Substitutions in a minibinder against an Hsp20/alpha crystallin family protein

The binder covered a largely hydrophobic helical face of its target, together with neighbouring strands and loops that mixed nonpolar and charged side chains. The target was an Hsp20/alpha crystallin family protein from unclassified Gemmatimonadaceae, possibly a single domain of it. All structures and all gains, losses and neutral effects below were computed rather than measured.

Target sequence: MVYRTTLSPIGSLRRELDRFFDDAVARVAPITASWTPAVDIRETKDAWEFAVEIPGVDPAQVEVTAEARVLKIRGQKEIVRKEGDEDARWLSTERISGAFERSFRLPAQVREDAIEARYAHGVLTVTVPKAEVPARKIEVRTV

Starting binder sequence: RLIVEEASYPAVARMTPSNRDAFPILFDNALARAAQAFNRLPDPRGEEVQRTYTLRDGDQIIFIFEIDADGNLRLRIRYDRRRR

This is the structural model for those sequences.
Amino acid sequence: MVYRTTLSPIGSLRRELDRFFDDAVARVAPITASWTPAVDIRETKDAWEFAVEIPGVDPAQVEVTAEARVLKIRGQKEIVRKEGDEDARWLSTERISGAFERSFRLPAQVREDAIEARYAHGVLTVTVPKAEVPARKIEVRTV
Amino acid sequence: RLIVEEASYPAVARMTPSNRDAFPILFDNALARAAQAFNRLPDPRGEEVQRTYTLRDGDQIIFIFEIDADGNLRLRIRYDRRRR
Repeated sequence: MVYRTTLSPIGSLRRELDRFFDDAVARVAPITASWTPAVDIRETKDAWEFAVEIPGVDPAQVEVTAEARVLKIRGQKEIVRKEGDEDARWLSTERISGAFERSFRLPAQVREDAIEARYAHGVLTVTVPKAEVPARKIEVRTV
Repeated sequence: RLIVEEASYPAVARMTPSNRDAFPILFDNALARAAQAFNRLPDPRGEEVQRTYTLRDGDQIIFIFEIDADGNLRLRIRYDRRRR
């Protein structure tokens, strides 16, 4: 029997998924973040929307990047606590602080060059527009 | 280190193209939440984290993560169709 290299539709998807999963492990392995912000994810007709909950974070301490269809949201949450006040003392300090990061691989049909980010009320909203599907010439056939 | 159970592949293959567009975003979200949950445990081996997402048309995709006895991350994916 001659060796055949034809792949089934499931076999092609499997290889694509295996590459995707291998890449996911590589991204998780170098985690340096102190905490992981909650994110609400919404799909609209025109966009993917990410609502990242980072209360009390200075927007100048937030970096949003998109490269090779990977959206990264990272930064530093700093809490400045007053010290040396003889009339006051800290009884409990529980607010989360430190470095944070979230990453998302984006689908192929997005406008990376048009991603927008807004920060309001402790929520960073990142909007990833979908790309237009190119018009295609419809071939007219004769019988 | 990542071990993907074989049933996961046909499950993803059953997704519609529209729902499959959401897959990379939802998987990365599910993985991040599972990693967070496992990192809170002194020994996550034998523990399981499940993340379920409802998709367009009411279908569901389920990501199930487990740390096995050897410390490997195991992944099982299910795709449940909306019942009629």

The binder's second helix supplied most contacts, with F23 and F27 against the target helix and I25 against the target strands. Each mutant was made from, and compared with, the best design so far, called the reference.

(1) L2->A + F27->W was expected to reduce affinity. In the binder's first strand, L2 had covered target F21 and V25, whereas alanine only grazed V25. Tryptophan kept the contacts with target F20, F21 and A24, but binder D28 lost its salt bridge to target R105. Either substitution could have been responsible.

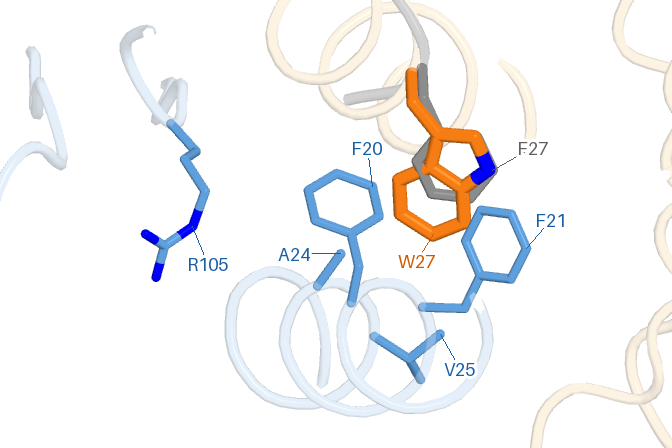
F27->W near target F20, F21 and A24, with the old side chain gray, the new one orange and target residues blue. The close-ups each come from a single predicted structure, whose polar contacts are dashed; the discussion ignores those that don't recur across predictions.

(2) D21->E + R33->Y ranked lower. Both lay in the binder's second helix. The longer glutamate still touched target W48 but brought its negative charge close to target E43. Tyrosine removed a like-charge approach to target R102 without forming a stable contact, so the new repulsion may have outweighed that relief.

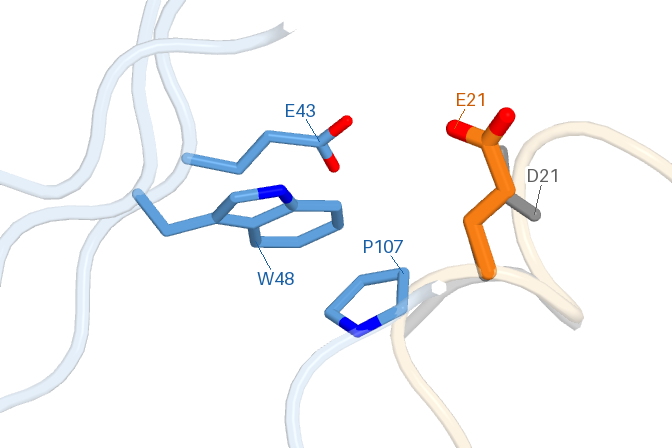
D21->E with target E43, W48 and P107.

(3) Q36->V + R51->L was predicted to bind more tightly and became the reference. Glutamine in the second helix had only brushed target T36, while valine packed against it, plausibly suiting threonine's methyl group. Position 51, in the second strand, had no stable target contact with either residue. Elsewhere, binder I25 reached target L106, and binder R33 no longer crowded target R102.

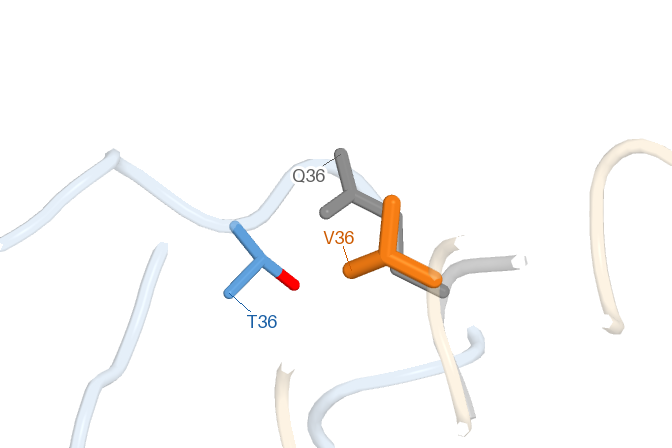
Q36->V beside target T36.

(4) A13->D + D21->V was expected to be a much weaker binder. Aspartate in the first helix rested against target L13, and valine touched target W48 and P107. Binder I25 lost its backbone hydrogen bond to target R105 and its contact with L106. That loosening, or the cost of placing a charge against leucine, may have cancelled any benefit from the added packing.

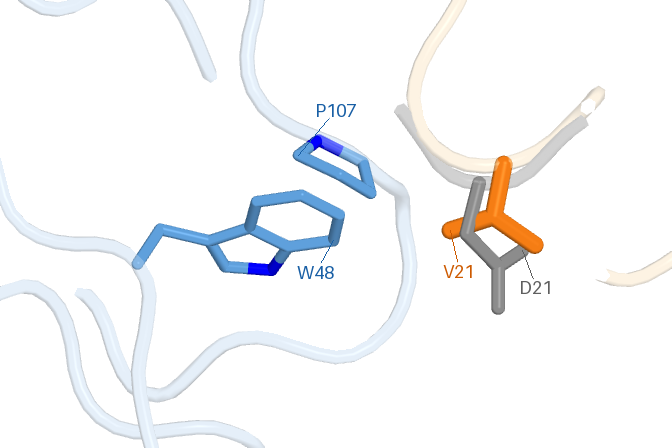
D21->V with target W48 and P107.

(5) With L2->W + F27->W, the modelled interaction became far weaker. Both tryptophans retained their predecessors' partners on the target helix, including F21, yet binder I25 again lost its backbone bond to target R105. The larger rings gained no new partners and may have displaced the binder's second helix.

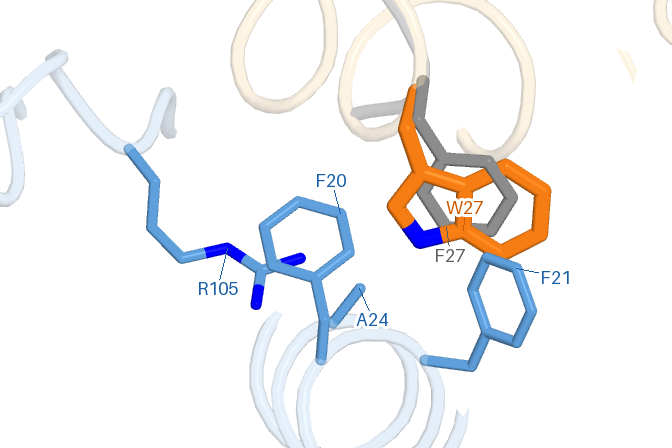
F27->W with target F20, F21, A24 and R105.

(6) A22->K + F27->Y ranked far lower, and no reliable binding arrangement emerged. In the reference, binder A22 lay against target W48 and binder F27 against target F20, F21 and A24. A charge and a hydroxyl could be costly at these nonpolar sites, but the uncertain structure could not show this.

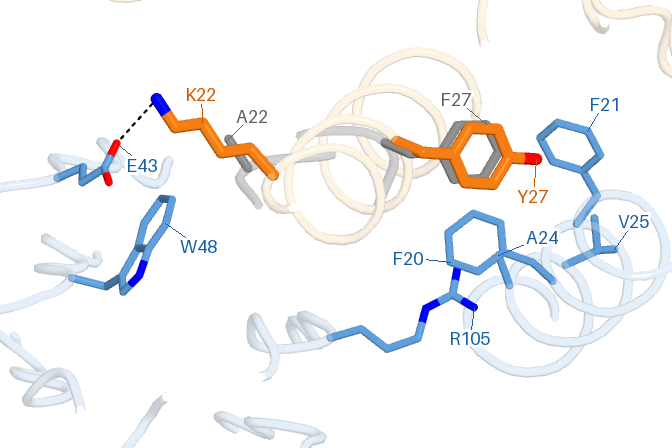
F27->Y + A22->K with target F20, F21, A24, E43 and W48.

(7) N29->D + A32->T was expected to enhance affinity, and both substitutions were carried forward. In the second helix, aspartate kept asparagine's packing on target I41 and F104 while turning its hydrogen bond with target R102 into a salt bridge. Threonine packed on the same arginine, which alanine had scarcely reached. Together they apparently outweighed the loss of binder D28's salt bridge to target R105.

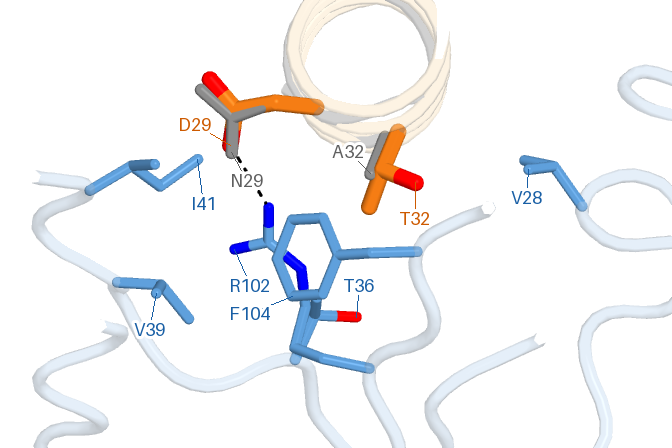
N29->D + A32->T with target I41, R102 and F104.

(8) D28->S + A35->R strengthened the modelled interaction and became the reference. Serine gave up a salt bridge to target R27 but preserved packing on target F104 and the hydrogen bond to the R105 backbone. A small neutral donor may have suited this partly nonpolar site better than a carboxylate. Arginine, like the alanine before it, only skimmed the target around V28, so its contribution was unclear.

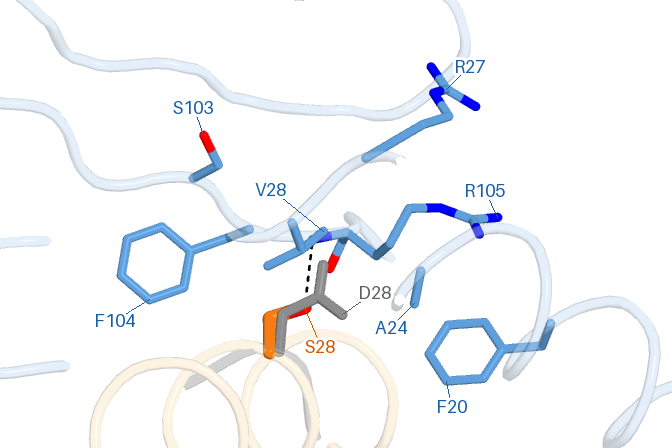
D28->S with target R27, F104 and R105.

(9) F27->W + R56->W was predicted to bind much more weakly. The larger ring at 27 again found no new partners. In the binder's second strand, R56 had formed a salt bridge with target E43, despite lying near the positive K130, whereas tryptophan hardly reached E43. Losing that pairing probably contributed, and a new hydrogen bond from binder R35 to the target A29 backbone did not compensate.

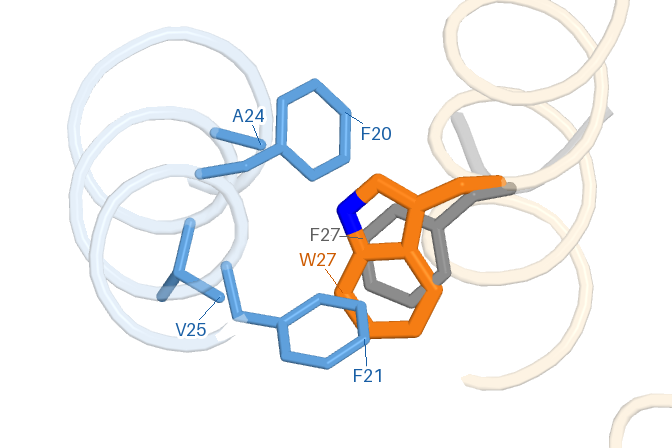
F27->W with target F20, F21, A24 and V25.

(10) S28->V + V36->Q was expected to reduce affinity sharply. Valine packed on target V28 and F104 but, lacking a hydroxyl, lost the hydrogen bond to the target R105 backbone. The restored glutamine both touched and hydrogen-bonded to target T36, making the lost backbone bond the likelier cause. Binder P24 also left target P107, and binder I77 left target F21.

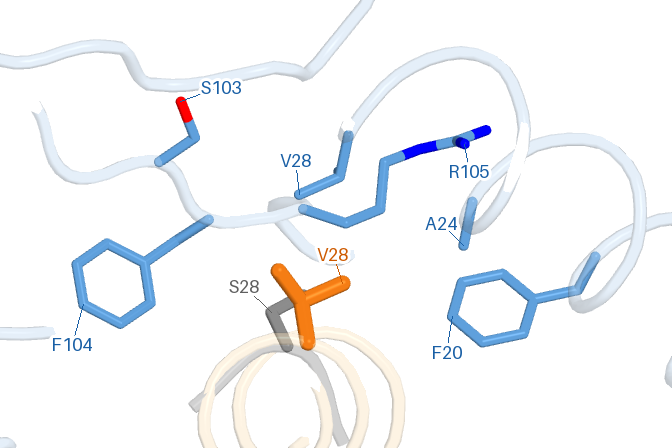
S28->V with target V28, F104 and R105.

(11) L31->F + R56->K left predicted affinity essentially unchanged, and the reference was retained. Phenylalanine in the second helix packed on target V25 as leucine had. Lysine reproduced both the salt bridge to target E43 and the proximity to target K130. Each substitution thus preserved the chemistry of its site.

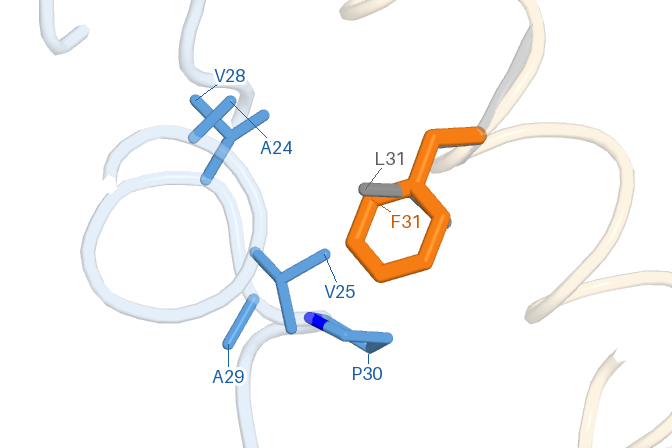
L31->F with target A24, V25 and V28.

(12) I25->A + D29->N was expected to be a weaker binder. Isoleucine had filled a hydrophobic pocket formed by target I41, W48, F50 and P107. Alanine reached only F50, although the backbone bond to target R105 survived. Asparagine reduced the salt bridge with target R102 to a hydrogen bond, so both changes plausibly contributed.

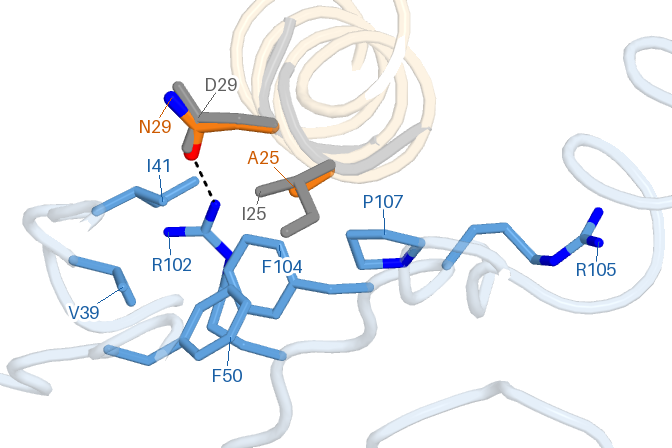
I25->A + D29->N with target I41, F50, R102 and P107.

(13) L2->F + R35->S ranked level with the reference and was not adopted. Phenylalanine covered target F21 and V25 as leucine had, and serine made only glancing contact with target I31. The ease with which arginine was replaced suggested that serine 28 had mattered more in mutant 8.

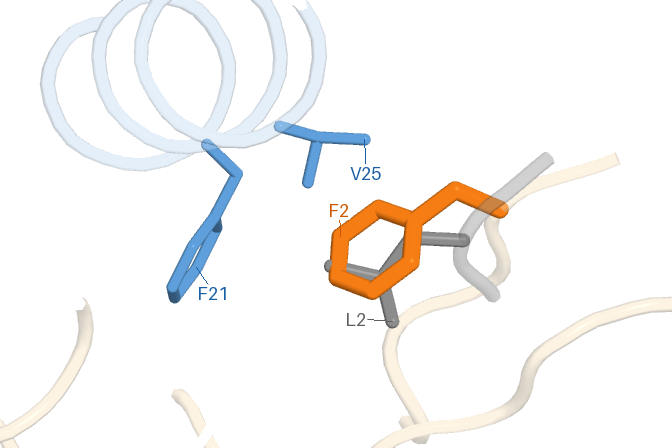
L2->F with target F21 and V25.

(14) A22->L + S28->D weakened the modelled interaction. Leucine still met target W48, but binder D21 lost that contact and binder P24 left target P107, possibly because of crowding. Aspartate regained the salt bridge to target R27 and kept the bond to the R105 backbone. The result was consistent with a preference for serine, though the leucine confounded the comparison.

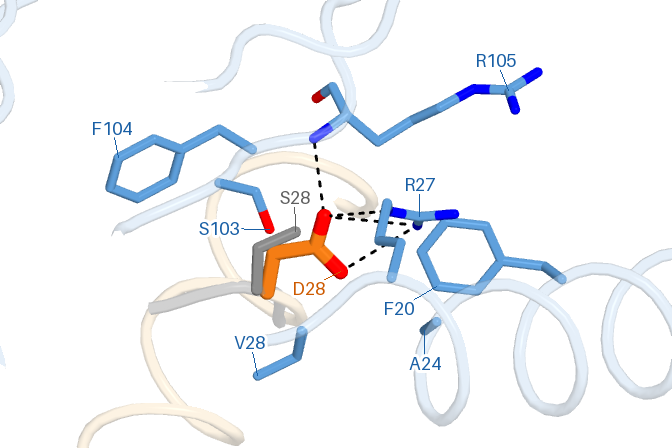
S28->D with target R27, V28, F104 and R105.

(15) L31->T + R35->Y was predicted to bind more weakly. The shorter, more polar threonine lost leucine's packing on target V25, and tyrosine merely brushed target P30. Binder F23 also lost target L17, and binder L75 lost target F21. Thinner hydrophobic coverage of the target helix was a plausible explanation.

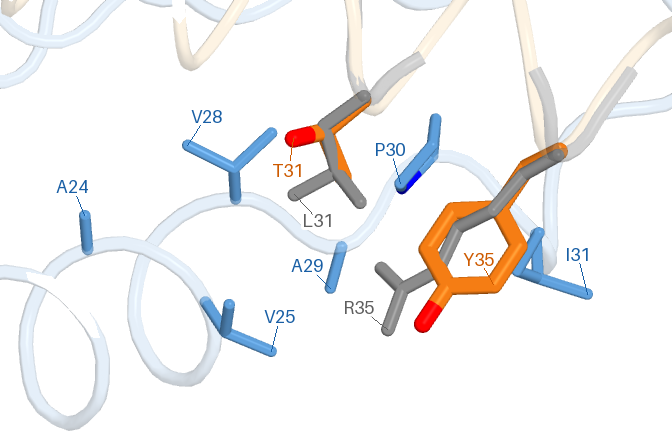
R35->Y + L31->T with target V25, V28 and P30.

(16) V12->I + A13->Q had no clear effect on predicted affinity, and the reference stood. In the first helix, isoleucine kept valine's contact with target L17, and glutamine packed on target L13, which alanine had only grazed. The loss of contact between binder F23 and target L17 may have offset that gain.

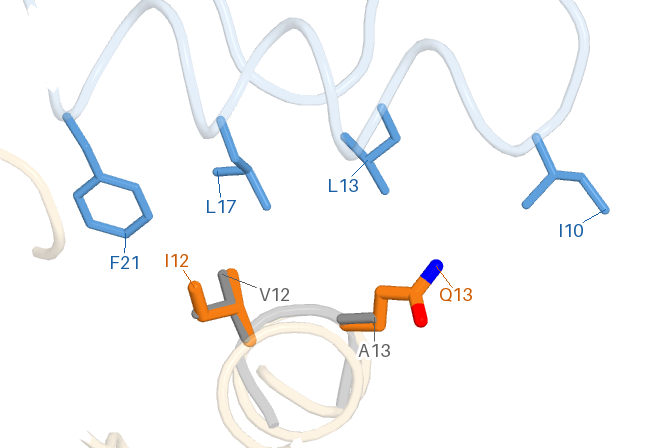
V12->I + A13->Q with target L13, L17 and F21.

(17) A22->Y + F27->Y was expected to be a far weaker binder. Tyrosine 22 stayed on target W48 and added a hydrogen bond to target E43, while tyrosine 27 kept phenylalanine's partners. However, binder D21, P24 and I25 lost target W48, P107 and I41, respectively. The added bulk may have shifted the helix, and new contacts with target S103 did not make up for it.

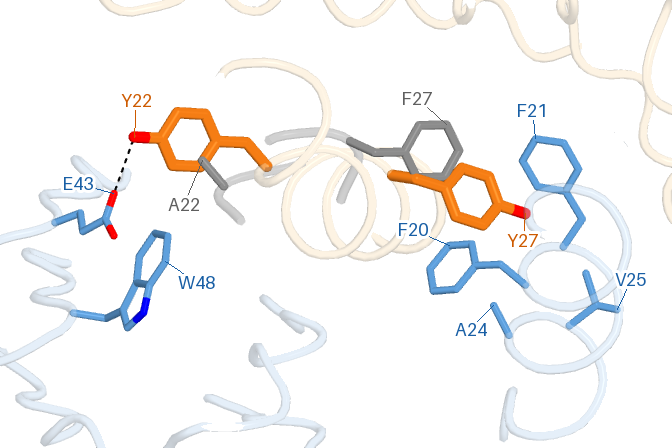
F27->Y + A22->Y with target F20, F21, E43 and W48.

Mutant 8 was the best design overall, combining Q36->V + R51->L + N29->D + A32->T + D28->S + A35->R. It was predicted to bind much more tightly than the starting design, with a confidently modelled interface.

Final binder sequence: RLIVEEASYPAVARMTPSNRDAFPILFSDALTRARVAFNRLPDPRGEEVQLTYTLRDGDQIIFIFEIDADGNLRLRIRYDRRRR

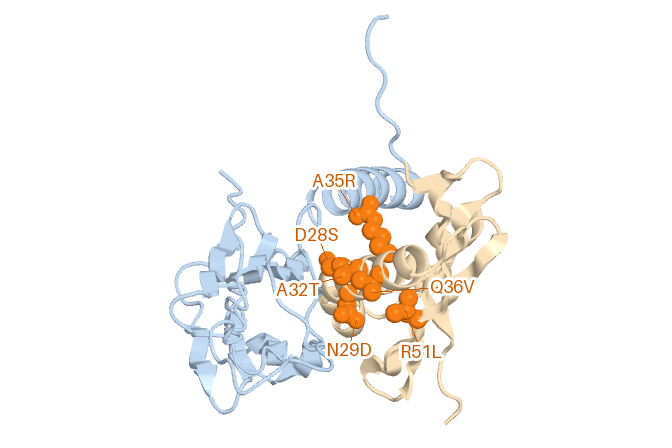
The final complex, with the target pale blue, the binder pale orange and side chains that differ from the start as orange spheres.

Because substitutions came in pairs, preferences at single positions remained inferences. The predictions favored hydrophobic coverage of target L17, F20, F21, A24 and V25, centred on binder F23 and F27, with leucine or phenylalanine at binder positions 2 and 31. They also favored isoleucine at 25 in the pocket beside target W48, a small alanine at 22, and valine at 36 against target T36. The preferred polar partners were serine at 28 for the target R105 backbone, aspartate at 29 and threonine at 32 for target R102, and arginine or lysine at 56 for target E43. The predictions disfavored tryptophan or tyrosine at 27, larger residues at 22, glutamate or valine at 21, aspartate at 13, shortened side chains at 2, 25 or 31, and loss of the hydrogen bond at 28 or the positive charge at 56.